Engineer: The target is an archaeal PIN domain-containing protein: MVYADTDLFLALLKPSDWLKENSRKIYERYRGQITTSEATLMELLILSKKFSLDPVRIMAAVMAMTNIEDEAYLRAAYYMKEHGLNPFDALHAAKCGGTIISSDKAFDKLGIKRIKLEKPEED

The starting nanobody, numbered sequentially along its chain, is: QLQLVESGGGLVQAGGSLRLSCTASGSADIMGWFRQGPGKEREFVAVINWSNGNTYYVDSVKGRFTISRDNAKNTLYLQMNSLKSEDTAVYYCAADRFSEDEAYQYWGKGTRVTVSS

Here is the predicted structure of the unmutated complex.
Amino acid sequence: MVYADTDLFLALLKPSDWLKENSRKIYERYRGQITTSEATLMELLILSKKFSLDPVRIMAAVMAMTNIEDEAYLRAAYYMKEHGLNPFDALHAAKCGGTIISSDKAFDKLGIKRIKLEKPEED
Amino acid sequence: QLQLVESGGGLVQAGGSLRLSCTASGSADIMGWFRQGPGKEREFVAVINWSNGNTYYVDSVKGRFTISRDNAKNTLYLQMNSLKSEDTAVYYCAADRFSEDEAYQYWGKGTRVTVSS
Repeated sequence: MVYADTDLFLALLKPSDWLKENSRKIYERYRGQITTSEATLMELLILSKKFSLDPVRIMAAVMAMTNIEDEAYLRAAYYMKEHGLNPFDALHAAKCGGTIISSDKAFDKLGIKRIKLEKPEED
Repeated sequence: QLQLVESGGGLVQAGGSLRLSCTASGSADIMGWFRQGPGKEREFVAVINWSNGNTYYVDSVKGRFTISRDNAKNTLYLQMNSLKSEDTAVYYCAADRFSEDEAYQYWGKGTRVTVSS
């Protein structure tokens, strides 16, 4: 297995990139052997806005190119796309499993049960 | 450029099955299916890495849908079993090619699937 950081995936998936030709050659040489980490997935969510890339398609493509099977990143991409959440809040929403401890009211609009830090605990 | 033609859509009863096909005019590195239900944005369904056969599915279709390929025909399939009314949508084939400076996601025109209760 060969570890790739964010730059490989950006070069392959951006509309244009100065590294694209070499990245394609490296991808072909090591296809089926490429791994990465959740750090790369998170960085790609953040950079998708900068480069005007669809975060849902990016996450799906990377998951198909690597051994990562964490569906939370695909769900986070949907939260970014449909609800305009920043990437970190989107991942919180995606990983919480439907219930979150938070003082942030932004989660109240997402069909997520919020245990409210700003309200007194019941006796 | 790369052309994608879907087929196999139609009307089916809930619990039934359909198989969608997408024929590509050339090679692609990643192919997949997206769908757009009435009044909704286009959403991801399934994706396959063309070279090694690795797949990934959205949770709502896992265990019911199977994406597959026929390398000799440049054809992508989606076998849809145990269909539900919420699967009603236009299904789009999509492809990425890494060999072009014009980094362009390719889309088919879609095939309509209607699941009746």

Analyst: All structures and binding changes here come from a computer model's assessment of predicted interfaces, not from measurement.

Engineer: What does A103T do to the nanobody?

Analyst: Predicted binding is essentially unchanged. Neither version can be placed reliably on the target, so there are no contacts to compare. The starting design remains the template, our best so far.

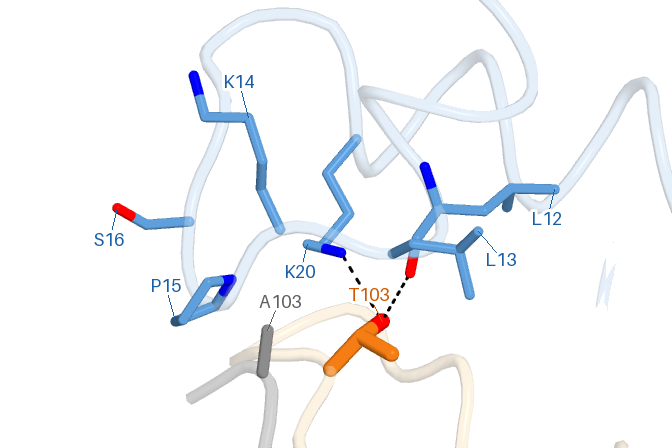
A103T near target L12, P15 and K20, with the old side chain gray, the new one orange and target residues blue. Throughout, dashed lines are the polar contacts of just the one model drawn; only those that persist from model to model count as bonds in the text.

Engineer: What about D101G?

Analyst: The modelled interaction gets stronger, and this becomes the template. A credible pose appears, with a backbone-to-backbone hydrogen bond between binder G101 and P15 in a target loop. Glycine's flexibility may permit that approach, though removing the charge could also matter.

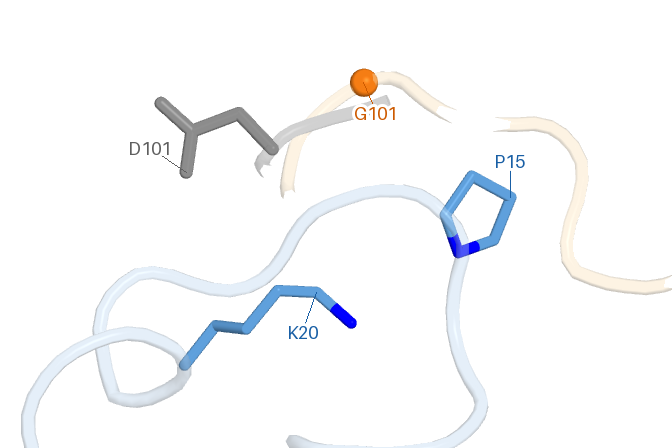
D101G beside target P15 and K20.

Engineer: And adding N52D?

Analyst: It is predicted to bind much more tightly, so the swap stays. Binder N52 only grazes target G32, whereas D52 hydrogen-bonds to that loop residue's backbone, plausibly because carboxylate is a good acceptor. Binder N54 also switches its hydrogen bond from target N67 to the T66 backbone, so the benefit may extend beyond position 52.

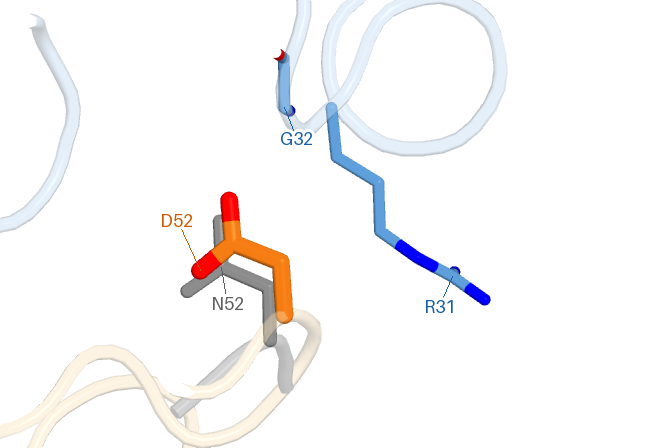
N52D beside target R31 and G32.

Engineer: How does G101A compare with that template?

Analyst: The modelled interaction weakens, and glycine stays. Either residue now merely brushes target P15, but with alanine, binder E100 loses its hydrogen bond and packing with target S16. The added methyl may restrict the shape of the binder's loop.

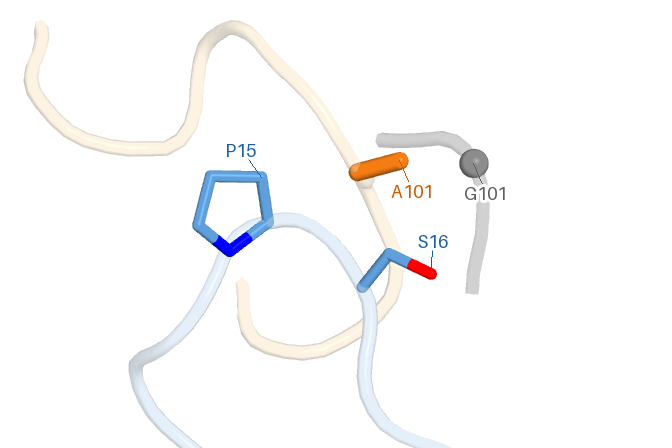
G101A near target P15 and S16.

Engineer: What happens with F98M?

Analyst: Predicted binding is far weaker. Binder F98 nestles among target helix residues L12, R24, Y27 and M65. Methionine keeps the backbone hydrogen bond to target K20 but packs only against L12, suggesting that a flexible chain cannot fill the ring's space.

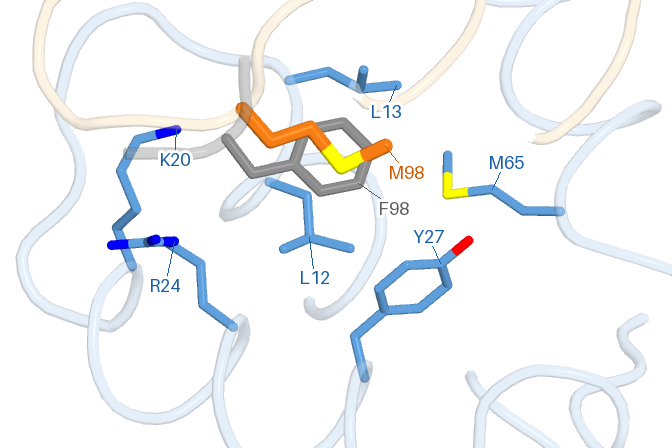
F98M among target L12, R24, Y27 and M65.

Engineer: And F98E at the same position?

Analyst: That is predicted to be very harmful, so F98 stays. The variant has no dependable pose. Glutamate probably sacrifices the ring's packing while bringing charge into a largely hydrophobic site.

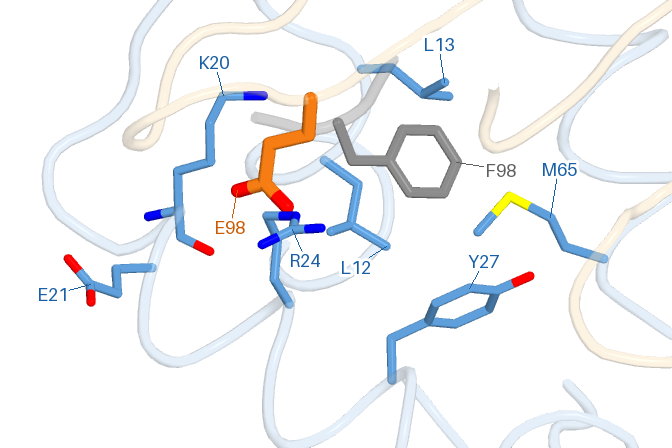
F98E overlaid on the template's pose, near target L12, R24, Y27 and M65.

Engineer: What does Q105D change?

Analyst: It looks harmless in the prediction, but does not replace the template. Binder Q105 lies against target R57, while aspartate loses that contact and sits near the similarly charged target D54. New contacts elsewhere, including a salt bridge from binder K62 to target E69, may compensate.

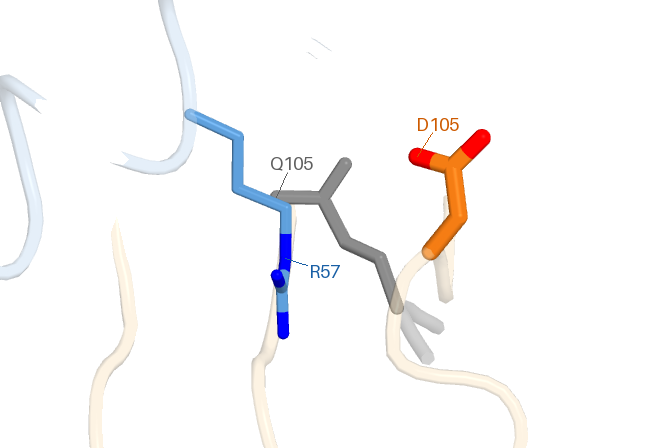
Q105D beside target R57.

Engineer: How does I30D fare?

Analyst: The modelled interaction gets much weaker. Binder I30 rests against A61 on a target helix, and with aspartate no reliable pose emerges. A charged group seems poorly suited to that nonpolar surface.

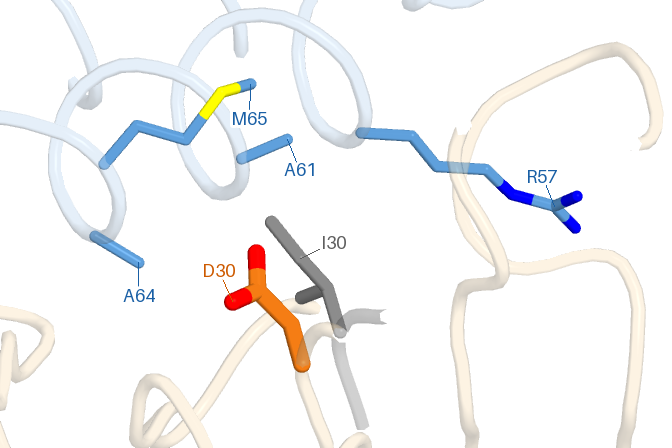
I30D near target A61, A64 and M65.

Engineer: What comes of V47M?

Analyst: It is predicted to bind much more weakly. Binder V47 touches target A64, whereas methionine meets A60 and A61. Binder Y56 and E100 lose their packing against target E69 and S16, respectively. The longer side chain may disturb the surrounding fit, despite a new salt bridge between binder K62 and target E71.

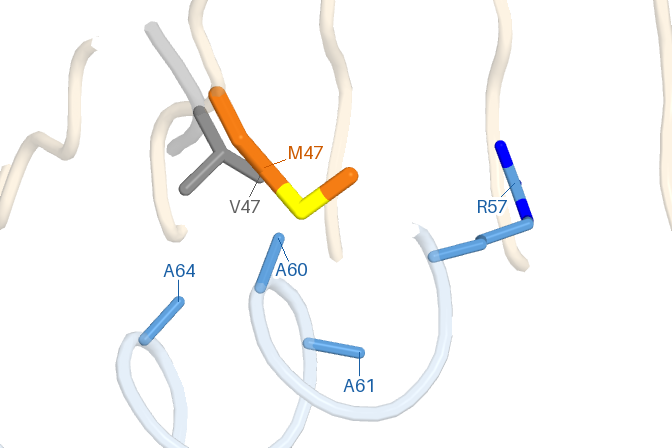
V47M beside target A60, A61 and A64.

Engineer: What is the outcome for D96E?

Analyst: Predicted binding holds about level, and the template stands. Both acids form a salt bridge with target R57, and glutamate also packs against it. Keeping the charge appears to make the extra length tolerable.

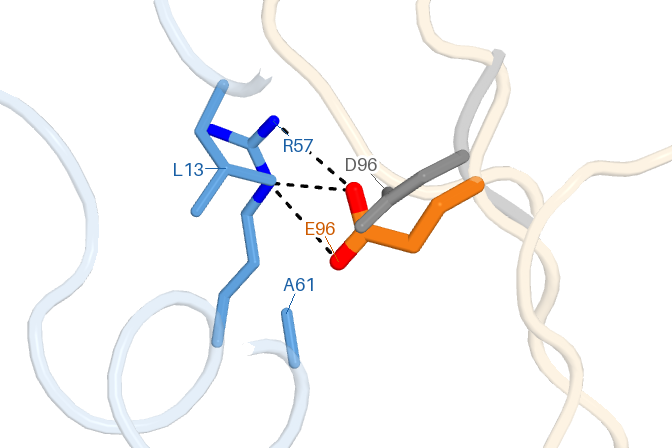
D96E near target L13, R57 and A61.

Engineer: And Q105E?

Analyst: This step is predicted to be neutral, so Q105 stays. Glutamate preserves the packing against target R57 and adds a salt bridge to it. Repulsion from nearby target D54, and lost contact between binder Y104 and target L53, may cancel that gain.

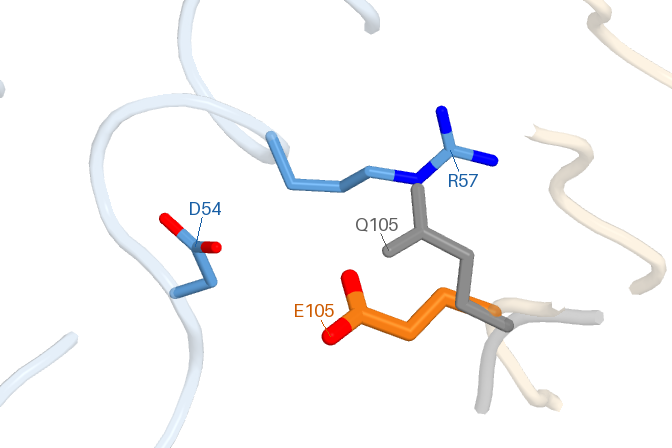
Q105E beside target D54 and R57.

Engineer: What does A103S do?

Analyst: The modelled interaction gets much stronger, making this the new template. Binder A103 has no consistent partner, but serine hydrogen-bonds to the backbone of target L12, and its own backbone bonds to that of target P15. A small hydroxyl seems to suit this spot.

Farther away, binder E41 gains contacts with target Y78, K81 and E82, while some hydrogen bonds disappear, including the one from binder D52 to target G32. The improvement may therefore reflect a wider adjustment.

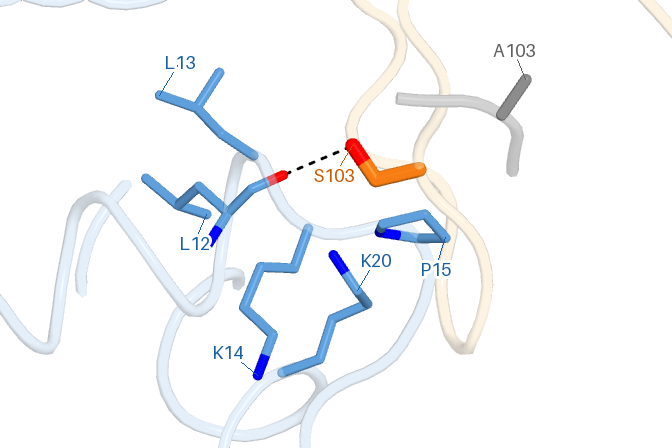
A103S near target L12 and P15, with the old binder overlaid on the new pose.

Engineer: From there, what about S103T?

Analyst: It is predicted to bind more weakly. Threonine loses serine's hydrogen bonds to target L12 and P15 and finds no lasting replacement, while binder E41 loses contacts with target K81 and E82. Its extra methyl may keep the hydroxyl from settling into place, which would also fit the lack of benefit from A103T.

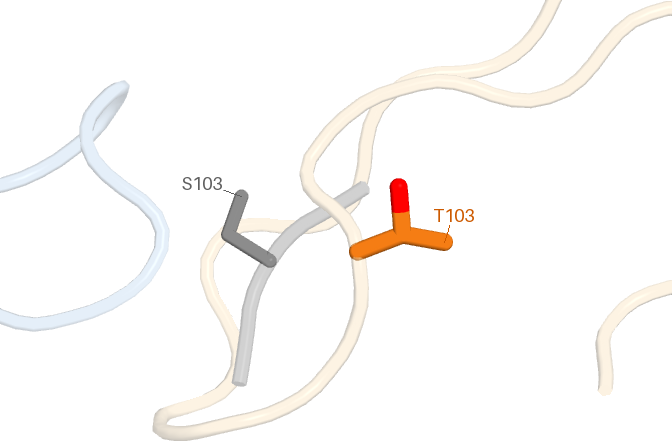
S103T with the old binder overlaid on the new pose and no target residue close enough to draw.

Engineer: How does I30F compare?

Analyst: Predicted binding falls sharply. In this template, binder I30 contacts target A61, A64 and M65. Phenylalanine reaches the same residues, but the pose moves and binder E41 loses contacts with target Y78, K81 and E82. Accommodating the larger ring probably costs the fit elsewhere.

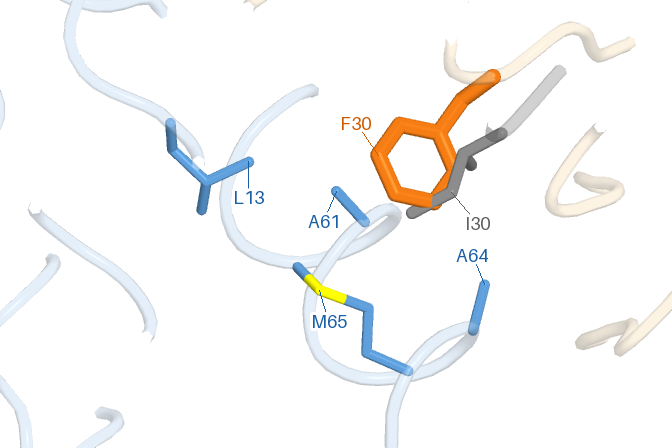
I30F beside target A61, A64 and M65.

Engineer: And D96L?

Analyst: The swap is predicted to be very harmful. Leucine gives up the salt bridge to target R57 for packing against target L13, and binder F34 also loses contact with R57. Since glutamate is tolerated here, the negative charge is probably what matters.

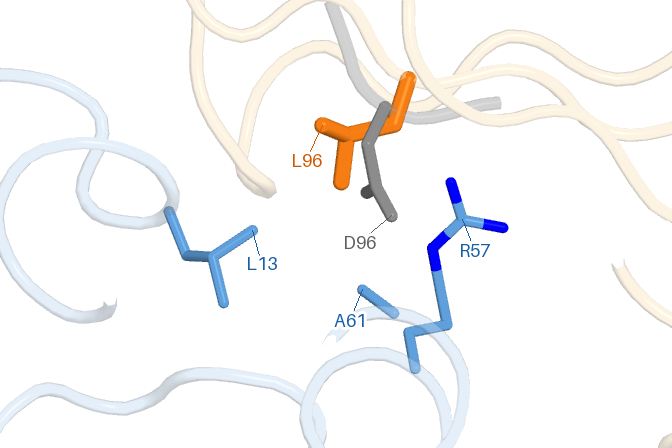
D96L near target L13, R57 and A61.

Engineer: What happens with Q105G?

Analyst: The modelled interaction becomes far weaker. Glycine scarcely reaches target R57, where glutamine packs, and binder E41 loses contacts with target K81 and E82. Lost R57 packing cannot fully explain this, because aspartate loses it harmlessly in the earlier template. Extra backbone flexibility may contribute.

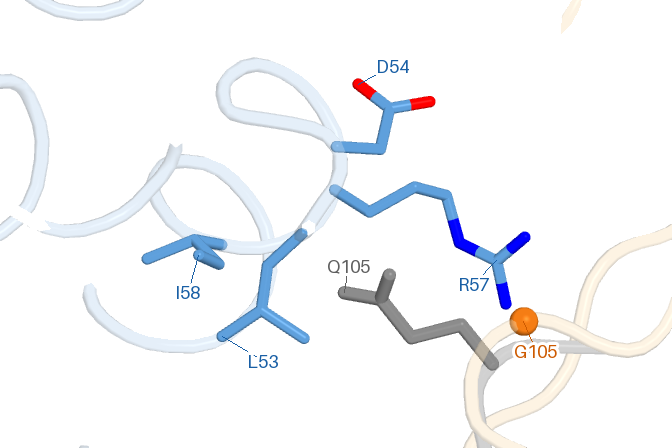
Q105G near target L53, D54, R57 and I58.

Engineer: What is the effect of N49R?

Analyst: The variant is expected to bind much more weakly. Binder N49 hydrogen-bonds to target Y27 and the backbone of A64, against which it also packs. With arginine, the placement becomes uncertain. Its long, charged side chain probably cannot reproduce that compact polar fit.

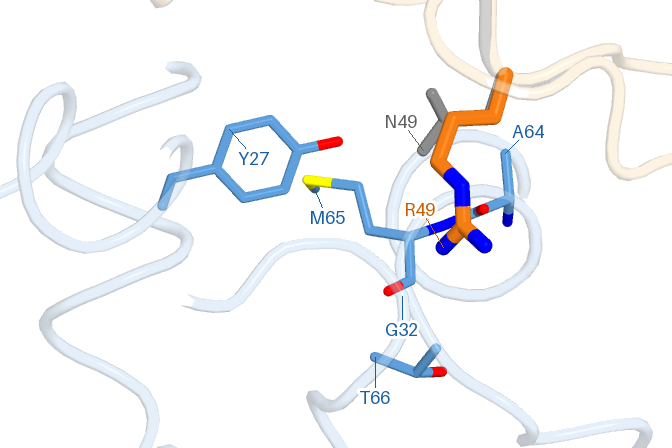
N49R overlaid on the template's pose, near target Y27, A64 and M65.

Engineer: And I30R?

Analyst: It is predicted to be strongly harmful, leaving the template unchanged. Isoleucine's packing against target A61, A64 and M65 gives way to an unresolved pose. Together with aspartate and phenylalanine, this suggests a site that favors a moderately sized hydrophobic residue.

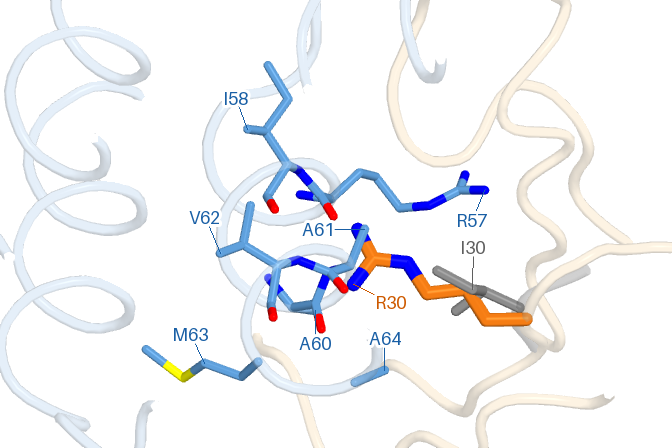
I30R overlaid on the template's pose, near target R57, A61 and A64.

Engineer: Which design comes out best overall?

Analyst: The one carrying N52D/D101G/A103S, which is predicted to bind far more tightly than the start: QLQLVESGGGLVQAGGSLRLSCTASGSADIMGWFRQGPGKEREFVAVINWSDGNTYYVDSVKGRFTISRDNAKNTLYLQMNSLKSEDTAVYYCAADRFSEGESYQYWGKGTRVTVSS

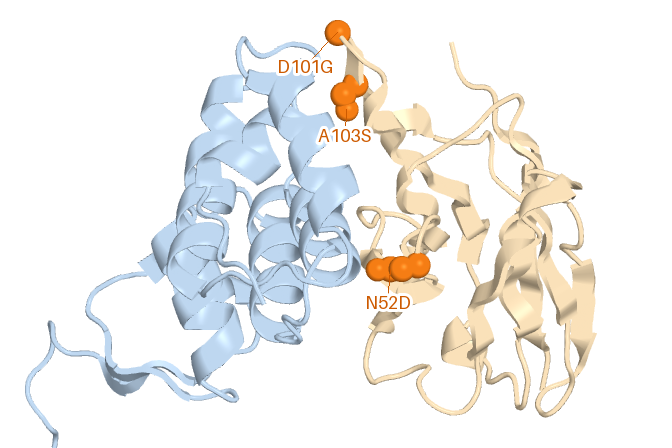
The whole final complex, with the target pale blue, the binder pale orange and the N52D/D101G/A103S changes as orange spheres.

Engineer: What does this target want from a binder?

Analyst: The predictions favor closely fitted hydrophobic groups against its helices: an aromatic ring at binder 98 for target L12, L13, Y27 and M65, isoleucine at 30 for target A61, A64 and M65, and compact valine at 47 for target A64. Around target R57, they favor an acid at binder 96 and glutamine or an acid at 105. Binder F34 and W107 also pack there, and E41, F44 and Y56 extend the interface, though no swap tests these.

Small polar residues suit the target's exposed backbone, notably binder N49 and S103, with glycine favored at 101. Aspartate is favored at binder 52, although its hydrogen bond does not persist in the final pose.

On the binder, the predictions argue against charge or a bulky ring at 30, longer side chains at 47 and 49, losing the acid at 96 or the ring at 98, alanine at 101, threonine at 103 and glycine at 105.